Design review of a minibinder against a DUF2267 domain-containing protein

The target was a DUF2267 domain-containing protein from Bacillales.

Target sequence: MQEMDKKQITPVELAAGMMQATMRSIENGWDTLKPVLTAYLSEPVLTEAKEDELIREIYLAALALEIYCIPTAFETNIAQQVSKGMGTVMASEALSAHQLSEPIRLHYLPQFEAVNEEGADPADMALRLVHEAVRILYDRLALPLKPADPVNSLLWAKLFPFVVSIVGKWPIFAAKFEVAESGQEQERQ

Starting binder: HEELIKELKDILYEVVDENDFDGFEEKVFEVLDKNIKNDDIKFEAFRILLSLLNFLEYVKDEDDPEEKKEDLKIHADFILPMVKVLLSR

Here is the predicted structure of the unmutated complex.
């Protein structure tokens, strides 16, 4: 790999870009995932409201993973600004901040902390965290957690790699952008 | 497990470089099936590697072919250590 000059990005711009890319990934993959997921919901017709709920729940799982991983991806100072930026974007894009931040704070982050192991191999932690995120998503959607056979259900075989692909954008952003300390407060002076 | 990870990396990089994903699942599974006896580990490794196909859908809108290849290789580099860790458990 040839090293290129990285583009400069502020923490708020990075947060907005990550959240947009996450939703775009879901939108791009939805036609493939939807029929598999719907089959496990036992609903004869997927209403628009239910479809929106499913997409939102997948988005929450992905955002929770991304938020939890911010401190491992950046120096403490930058990580705090990126996390603040994500909070700001969530508040501005949600119908209600409670629809995004509250489920993440209450249902995902404590469970991630419970499986977290300081000093563990980062790839091992990434694997554990994705497993936990998908498990929580199953629970929130009342999906069957254990398949009838030993190789897991078709749903797990589709959803797990889908979530992995969503959070895999973080290395892309890290490789292409240099996060500059936010100058927004300084520039406004 | 270094030889297995290298063989998988070569497969992932080759399909990305050639932009030819036909038979990707079969190629990857054949290598896993030959080298991994434990079915739970084998299928979990397979699912991790299949995320490359999902990631392909994410980057389908990228106009620059070289940027697309770079992004796919970064994803391959993201998921291969996960497989390595799984094999070490």
């Amino acid at each position: 790999m040839q090293e290129m000059d990285k583009k400069q990005i502020t923490p708020v711009e990075l947060a907005a870009g990550m959240m947009q890319a996450t939703m775009r990934s879901i939108e791009n993959g939805w036609d493939t995932l939807k029929p598999v997921l719907t089959a496990y919901l036992s609903e004869p017709v997927l209403t628009e409201a239910k479809e929106d709920e499913l997409i939102r729940e997948i988005y929450l799982a992905a955002l929770a993973l991304e938020i939890y991983c911010i401190p491992t991806a950046f120096e403490t100072n930058i990580a705090q600004q990126v996390s603040k930026g994500m909070g700001t974007v969530m508040a501005s894009e949600a119908l209600s901040a409670h629809q995004l931040s509250e489920p993440i704070r209450l249902h995902y982050l404590p469970q991630f902390e419970a499986v977290n192991e300081e000093g563990a191999d980062p790839a091992d932690m990434a694997l554990r965290l994705v497993h936990e995120a998908v498990r929580i998503l199953y629970d929130r959607l009342a999906l069957p957690l254990k398949p009838a056979d030993p190789v897991n259900s078709l749903l797990w075989a589709k959803l797990f790699p889908f979530v992995v692909s969503i959070v895999g954008k973080w290395p892309i952003f890290a490789a292409k952008f240099e996060v500059a300390e936010s100058g927004q407060e300084q520039e406004r002076q | 497990h270094e030889e297995l990870i290298k063989e998988l990396k070569d497969i992932l990089y080759e399909v990305v470089d050639e932009n030819d994903f036909d038979g990707f699942e079969e190629k990857v599974f054949e290598v896993l099936d030959k080298n991994i006896k434990n079915d739970d580990i084998k299928f979990e490794a397979f699912r991790i590697l299949l995320s490359l196909l999902n990631f392909l859908e994410y980057v389908k809108d990228e106009d620059d072919p070289e940027e697309k290849k770079e992004d796919l290789k970064i994803h391959a580099d993201f998921i291969l250590p996960m497989v390595k860790v799984l094999l070490s458990r």

Every structure and every effect on binding described here was computed, and none was measured.

The first candidate carried D61E, in a binder loop where Asp61 only grazed the target's Arg24. According to the structural model, the mutation left binding unaffected. The longer Glu61 formed a salt bridge with Arg24, but the binder's Arg47 lost its hydrogen bond to the backbone of target Val151, so the changes may have cancelled. The starting design remained the parent.

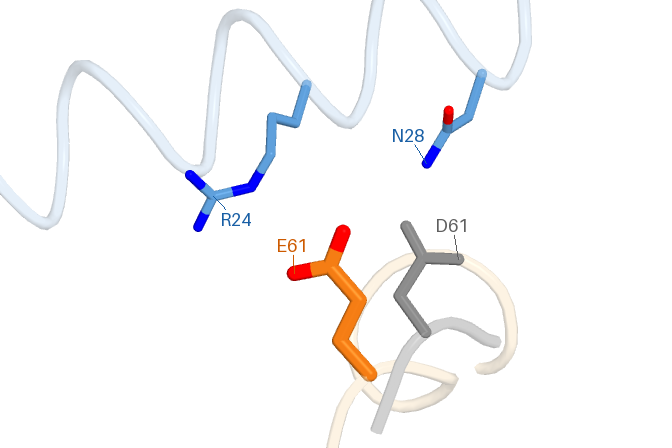
D61E near target Arg24 and Asn28, with the old side chain gray, the new one orange and target residues blue. Each close-up shows one of several predicted models, with close polar atoms joined by dashes; a bond that most other predictions lack is treated as absent in the text.

F55Q/F78W changed Phe55, which lay in the binder's third helix against target Ser165, Lys169 and Ile172, and Phe78, which lay in the fourth against Val167, Gly168 and Pro171. Predicted binding came out about equal to the parent's. Gln55 made little contact, Trp78 let go of Pro171, and the binder shifted, perhaps recovering elsewhere what it had lost. Neither mutation was kept.

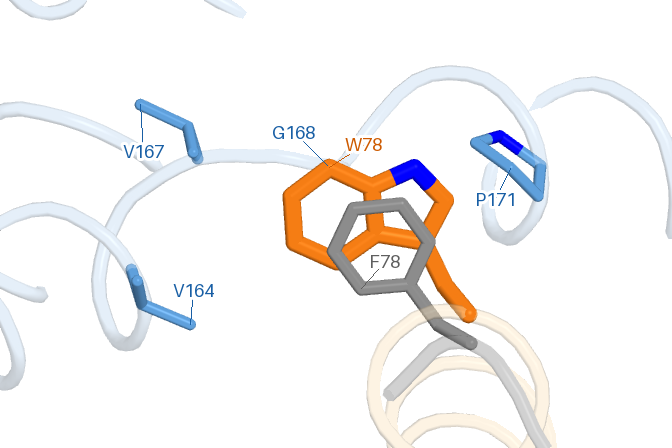
F78W beside target Val164, Val167, Gly168 and Pro171.

F55H/Y58F replaced Phe55 together with Tyr58, one turn along, which rested on target Ala21, Ser25 and Lys169. The modelled complex appeared as stable as the parent's. His55 retained Lys169 and Ile172 and hydrogen-bonded to the Ser165 backbone, while Phe58 traded Ala21 for Ser165 and Ile166. These rings apparently filled similar roles to the old ones, and the parent stood.

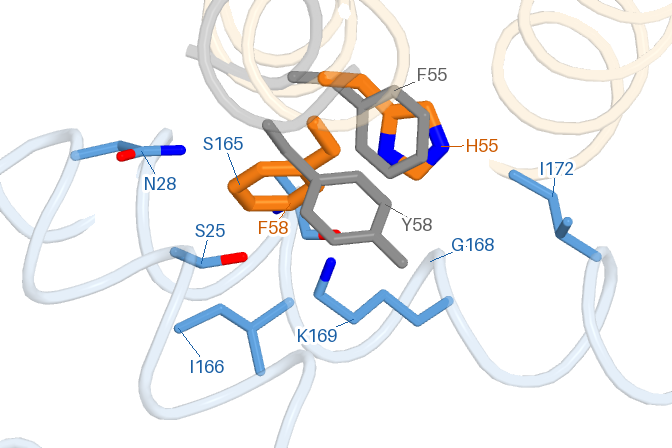
F55H/Y58F among target Ser25, Asn28, Ser165, Ile166, Gly168, Lys169 and Ile172.

N54R/F78W paired the same Phe78 substitution with one at Asn54, a third-helix residue that touched only the target's Phe162. The binder's predicted hold on the target was unchanged. Arg54 added target Pro161, and Trp78 added Val164 to the contacts its predecessor had made. The extra packing brought no evident benefit, and both mutations were dropped.

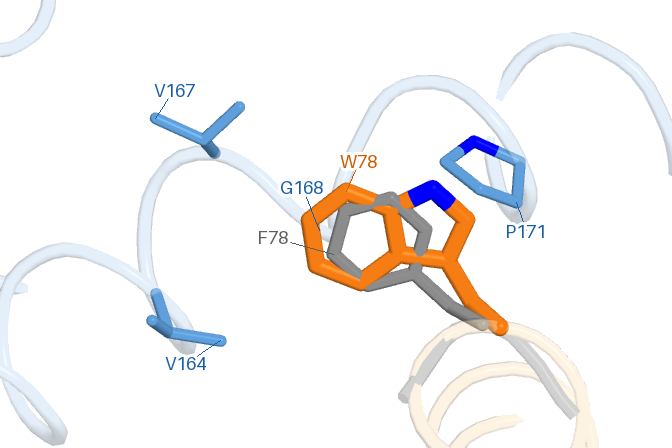
F78W with target Val164, Val167, Gly168 and Pro171.

E44F removed a third-helix glutamate that hydrogen-bonded to the target's His131. The mutation pushed computed binding downward. Phe44 packed against target Val151 and Phe160 but could not make the hydrogen bond, and the binder's Ile48 lost contact with Phe160. The ring may have competed with Ile48 for that surface. Glu44 stayed.

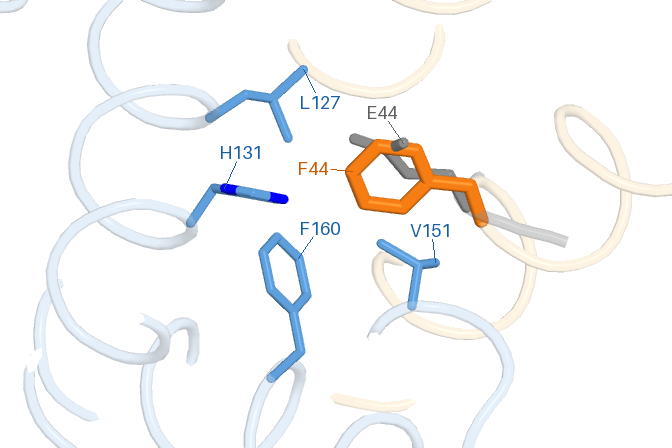
E44F near target Leu127, His131, Val151 and Phe160.

N54F altered Asn54 alone, with its sole contact to target Phe162. Predicted binding improved. Phe54 kept that contact and spread onto target Thr32, Lys158 and Pro161, bridging two separate stretches of the chain. A broad nonpolar ring probably covered this patch better than a small amide could. This candidate became the parent.

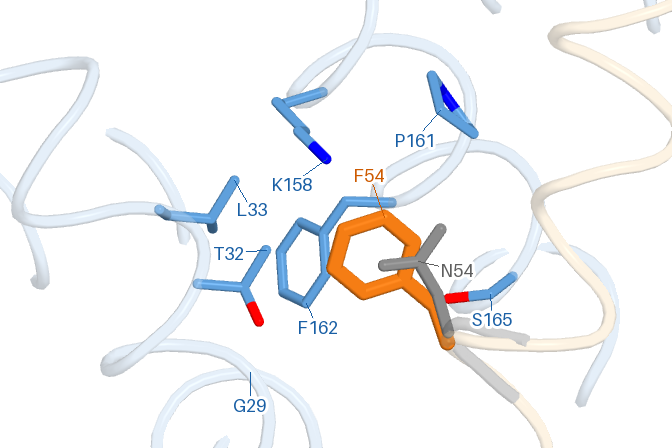
N54F among target Gly29, Thr32, Leu33, Lys158, Pro161, Phe162 and Ser165.

R47E reversed the charge of a third-helix arginine that lay against target Trp156 and Ala157. In the model, the mutation had no appreciable effect on binding. Glu47 kept Ala157 and exchanged Trp156 for Phe160, suggesting that charge mattered little on this largely nonpolar surface. It was not adopted.

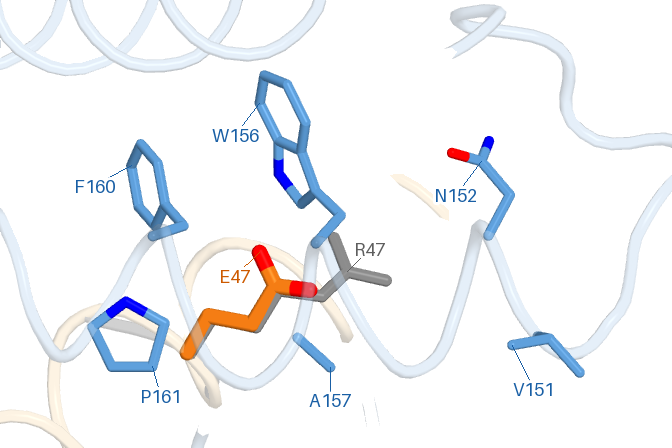
R47E near target Val151, Asn152, Trp156, Ala157, Phe160 and Pro161.

E44K/F54W changed Glu44, which in this parent only brushed target Leu127, Trp156 and Phe160, and Phe54, which covered Thr32, Lys158, Pro161 and Phe162. Binding was predicted to be about equal to the parent's. Lys44 found no lasting partner, while Trp54 gave up Lys158 and gained Gly29 and Leu33. Position 54 seemed to accept a larger ring, and Glu44 seemed to have been contributing little. The parent was retained.

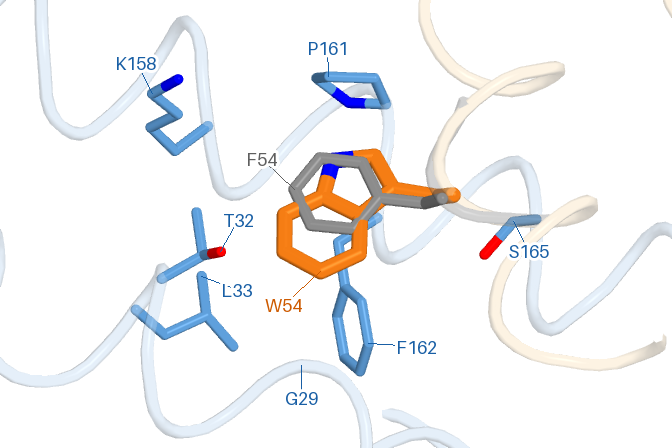
F54W among target Gly29, Thr32, Leu33, Lys158, Pro161, Phe162 and Ser165.

L50K/D71Y replaced Leu50, at the fringe of target Pro161, and fourth-helix Asp71, which touched Ile172 and formed a salt bridge with Lys176. Carrying both, the computed complex appeared as stable as before. Lys50 stayed peripheral, and Tyr71 kept Ile172 without the salt bridge. That ion pair may have been worth little, as is common where water competes for the charges. Neither mutation went forward.

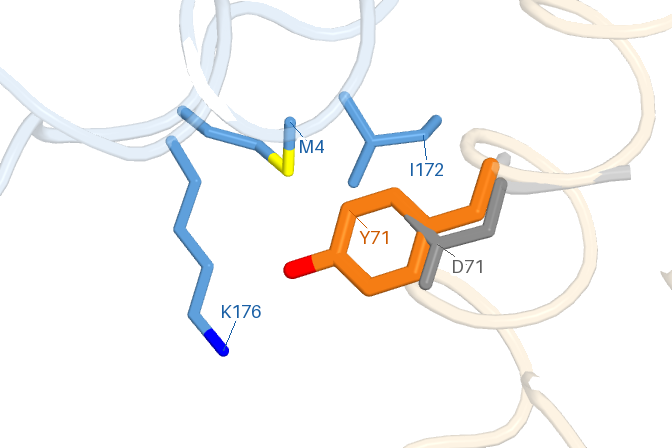
D71Y near target Met4, Ile172 and Lys176.

E70Y/F78Y put tyrosines in place of Glu70, which hardly reached the target's Met1 and Gln2, and Phe78, on Val167, Gly168 and Pro171. The modelled grip on the target did not change. Tyr78 reproduced the old contacts, and Tyr70 settled against Met1 and Met4, possibly too mobile a chain end to offer much support. The parent stayed as it was.

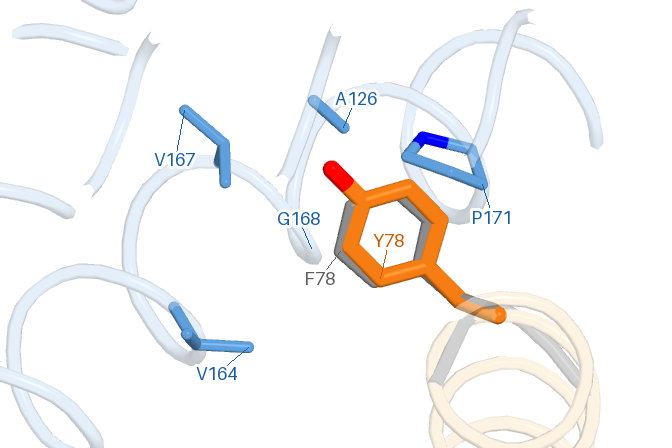
F78Y beside target Ala126, Val164, Val167, Gly168 and Pro171.

S51H enlarged a serine in the middle of the binder's third helix, where it met target Pro161, Val164 and Ser165. The mutation drove predicted binding sharply downward. His51 touched the same residues, but the binder's Phe54 lost target Lys158 and its Phe55 lost Ser165. The ring was probably too bulky for the gap and disturbed its neighbors' packing. Ser51 was kept.

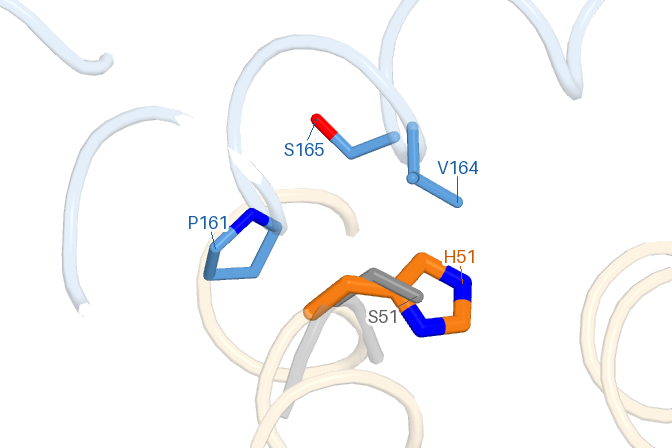
S51H against target Pro161, Val164 and Ser165.

R47Y/F55Y changed Arg47, on target Trp156 and Ala157, and Phe55, here on Ser165 and Ile172. Computed binding was essentially unchanged. Tyr47 extended onto Phe160 and Pro161, while Tyr55 exchanged Ser165 for Lys169, and the binder's Phe54 lost target Lys158. A gain at one site could have masked a loss at another, but the candidate did not separate them. It was set aside.

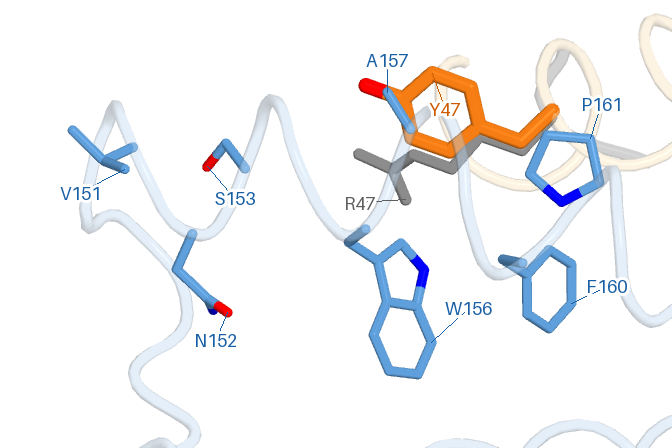
R47Y near target Val151, Asn152, Ser153, Trp156, Ala157, Phe160 and Pro161.

R47Y/E57D combined the same Arg47 substitution with a shortening of Glu57, whose backbone hydrogen-bonded to the target's Asn28. According to the model, the pair increased binding. Tyr47 lay across target Pro150, Trp156, Ala157, Phe160 and Pro161. Asp57 kept the backbone bond and also packed against Asn28, and Phe54 reached target Gly29 and Leu33. Closer packing along the third helix was the likely cause, although neither mutation was tested alone and Tyr47 had brought no gain alongside F55Y. This candidate became the parent.

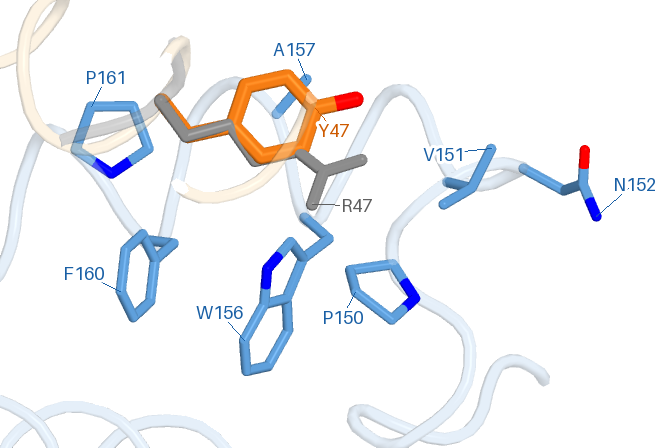
R47Y near target Pro150, Val151, Asn152, Trp156, Ala157, Phe160 and Pro161.

F55D/V85K introduced charges at Phe55, on target Ser165, Lys169 and Ile172, and at fourth-helix Val85, on Ala123 and Asp124. Predicted binding came out weaker than for the parent. Asp55 left its old partners to hydrogen-bond with Ser25 and Asn28, and Lys85 added Leu127 but made no salt bridge with Asp124. The binder's Tyr47 and Ile48 also lost some packing. Since glutamine had been tolerated at position 55, losing the ring seemed an incomplete explanation, and either new charge could have been responsible. Both were discarded.

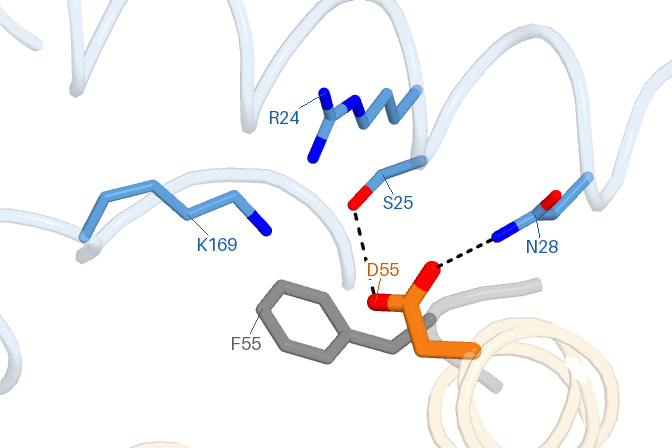
F55D near target Arg24, Ser25, Asn28 and Lys169, with the old binder laid onto the new pose.

F54M/E70H replaced Phe54, which by then spanned target Gly29, Thr32, Leu33, Lys158, Pro161 and Phe162, and Glu70, which had no consistent contact. The modelled complex appeared less stable than the parent's. Met54 held only Pro161 and Phe162, and the binder's Asp57 and Tyr58 lost their hydrogen bonds to target Asn28 and Arg24. His70 remained unengaged, so the narrower side chain at position 54 was the more likely cause, though it was not isolated. The parent was retained.

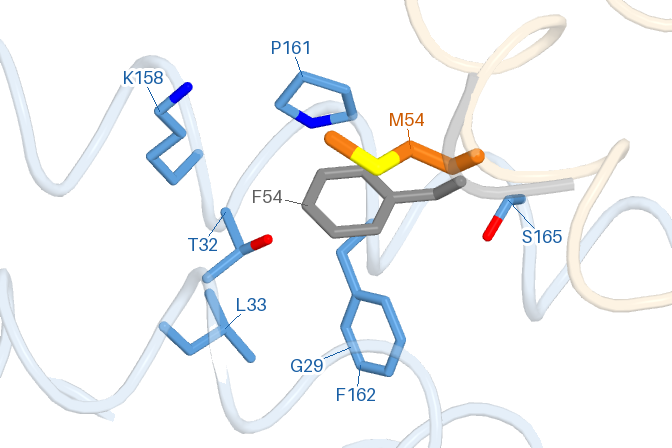
F54M among target Gly29, Thr32, Leu33, Lys158, Pro161, Phe162 and Ser165.

The best design overall carried R47Y/N54F/E57D. It was predicted to bind better than the starting design, and its interface was modelled with confidence.

Final binder: HEELIKELKDILYEVVDENDFDGFEEKVFEVLDKNIKNDDIKFEAFYILLSLLFFLDYVKDEDDPEEKKEDLKIHADFILPMVKVLLSR

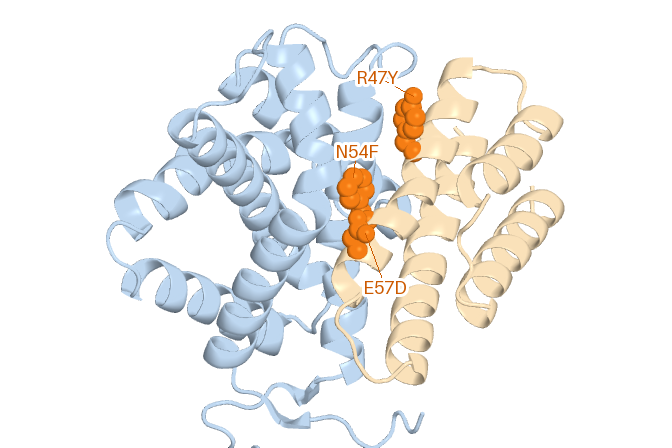
The final complex, with the target pale blue, the binder pale orange and the side chains that differ from the start as orange spheres.

Taken together, the predictions favored a third helix packed closely against the target around Pro161. Binder position 54 was best served by a large aromatic ring, phenylalanine or apparently tryptophan, reaching from target Phe162 to Thr32. Position 51 favored its small serine over histidine, the only alternative tried. Tyr47, on the nonpolar surface around target Trp156 and Phe160, and Asp57, against Asn28, were favored as a pair.

The binder's fourth helix supplied further packing through Ile74, Phe78, Met82 and Val85. Position 78 accepted each aromatic residue tried, while Ile74 and Met82 were never varied. Positions 55 and 58 also tolerated alternative rings. Gaining a salt bridge at position 61 or losing one at 71 made little predicted difference. The changes to avoid were bulk at 51 above all, then phenylalanine at 44 and, less certainly because they came in pairs, methionine at 54 and the combination of Asp55 with Lys85.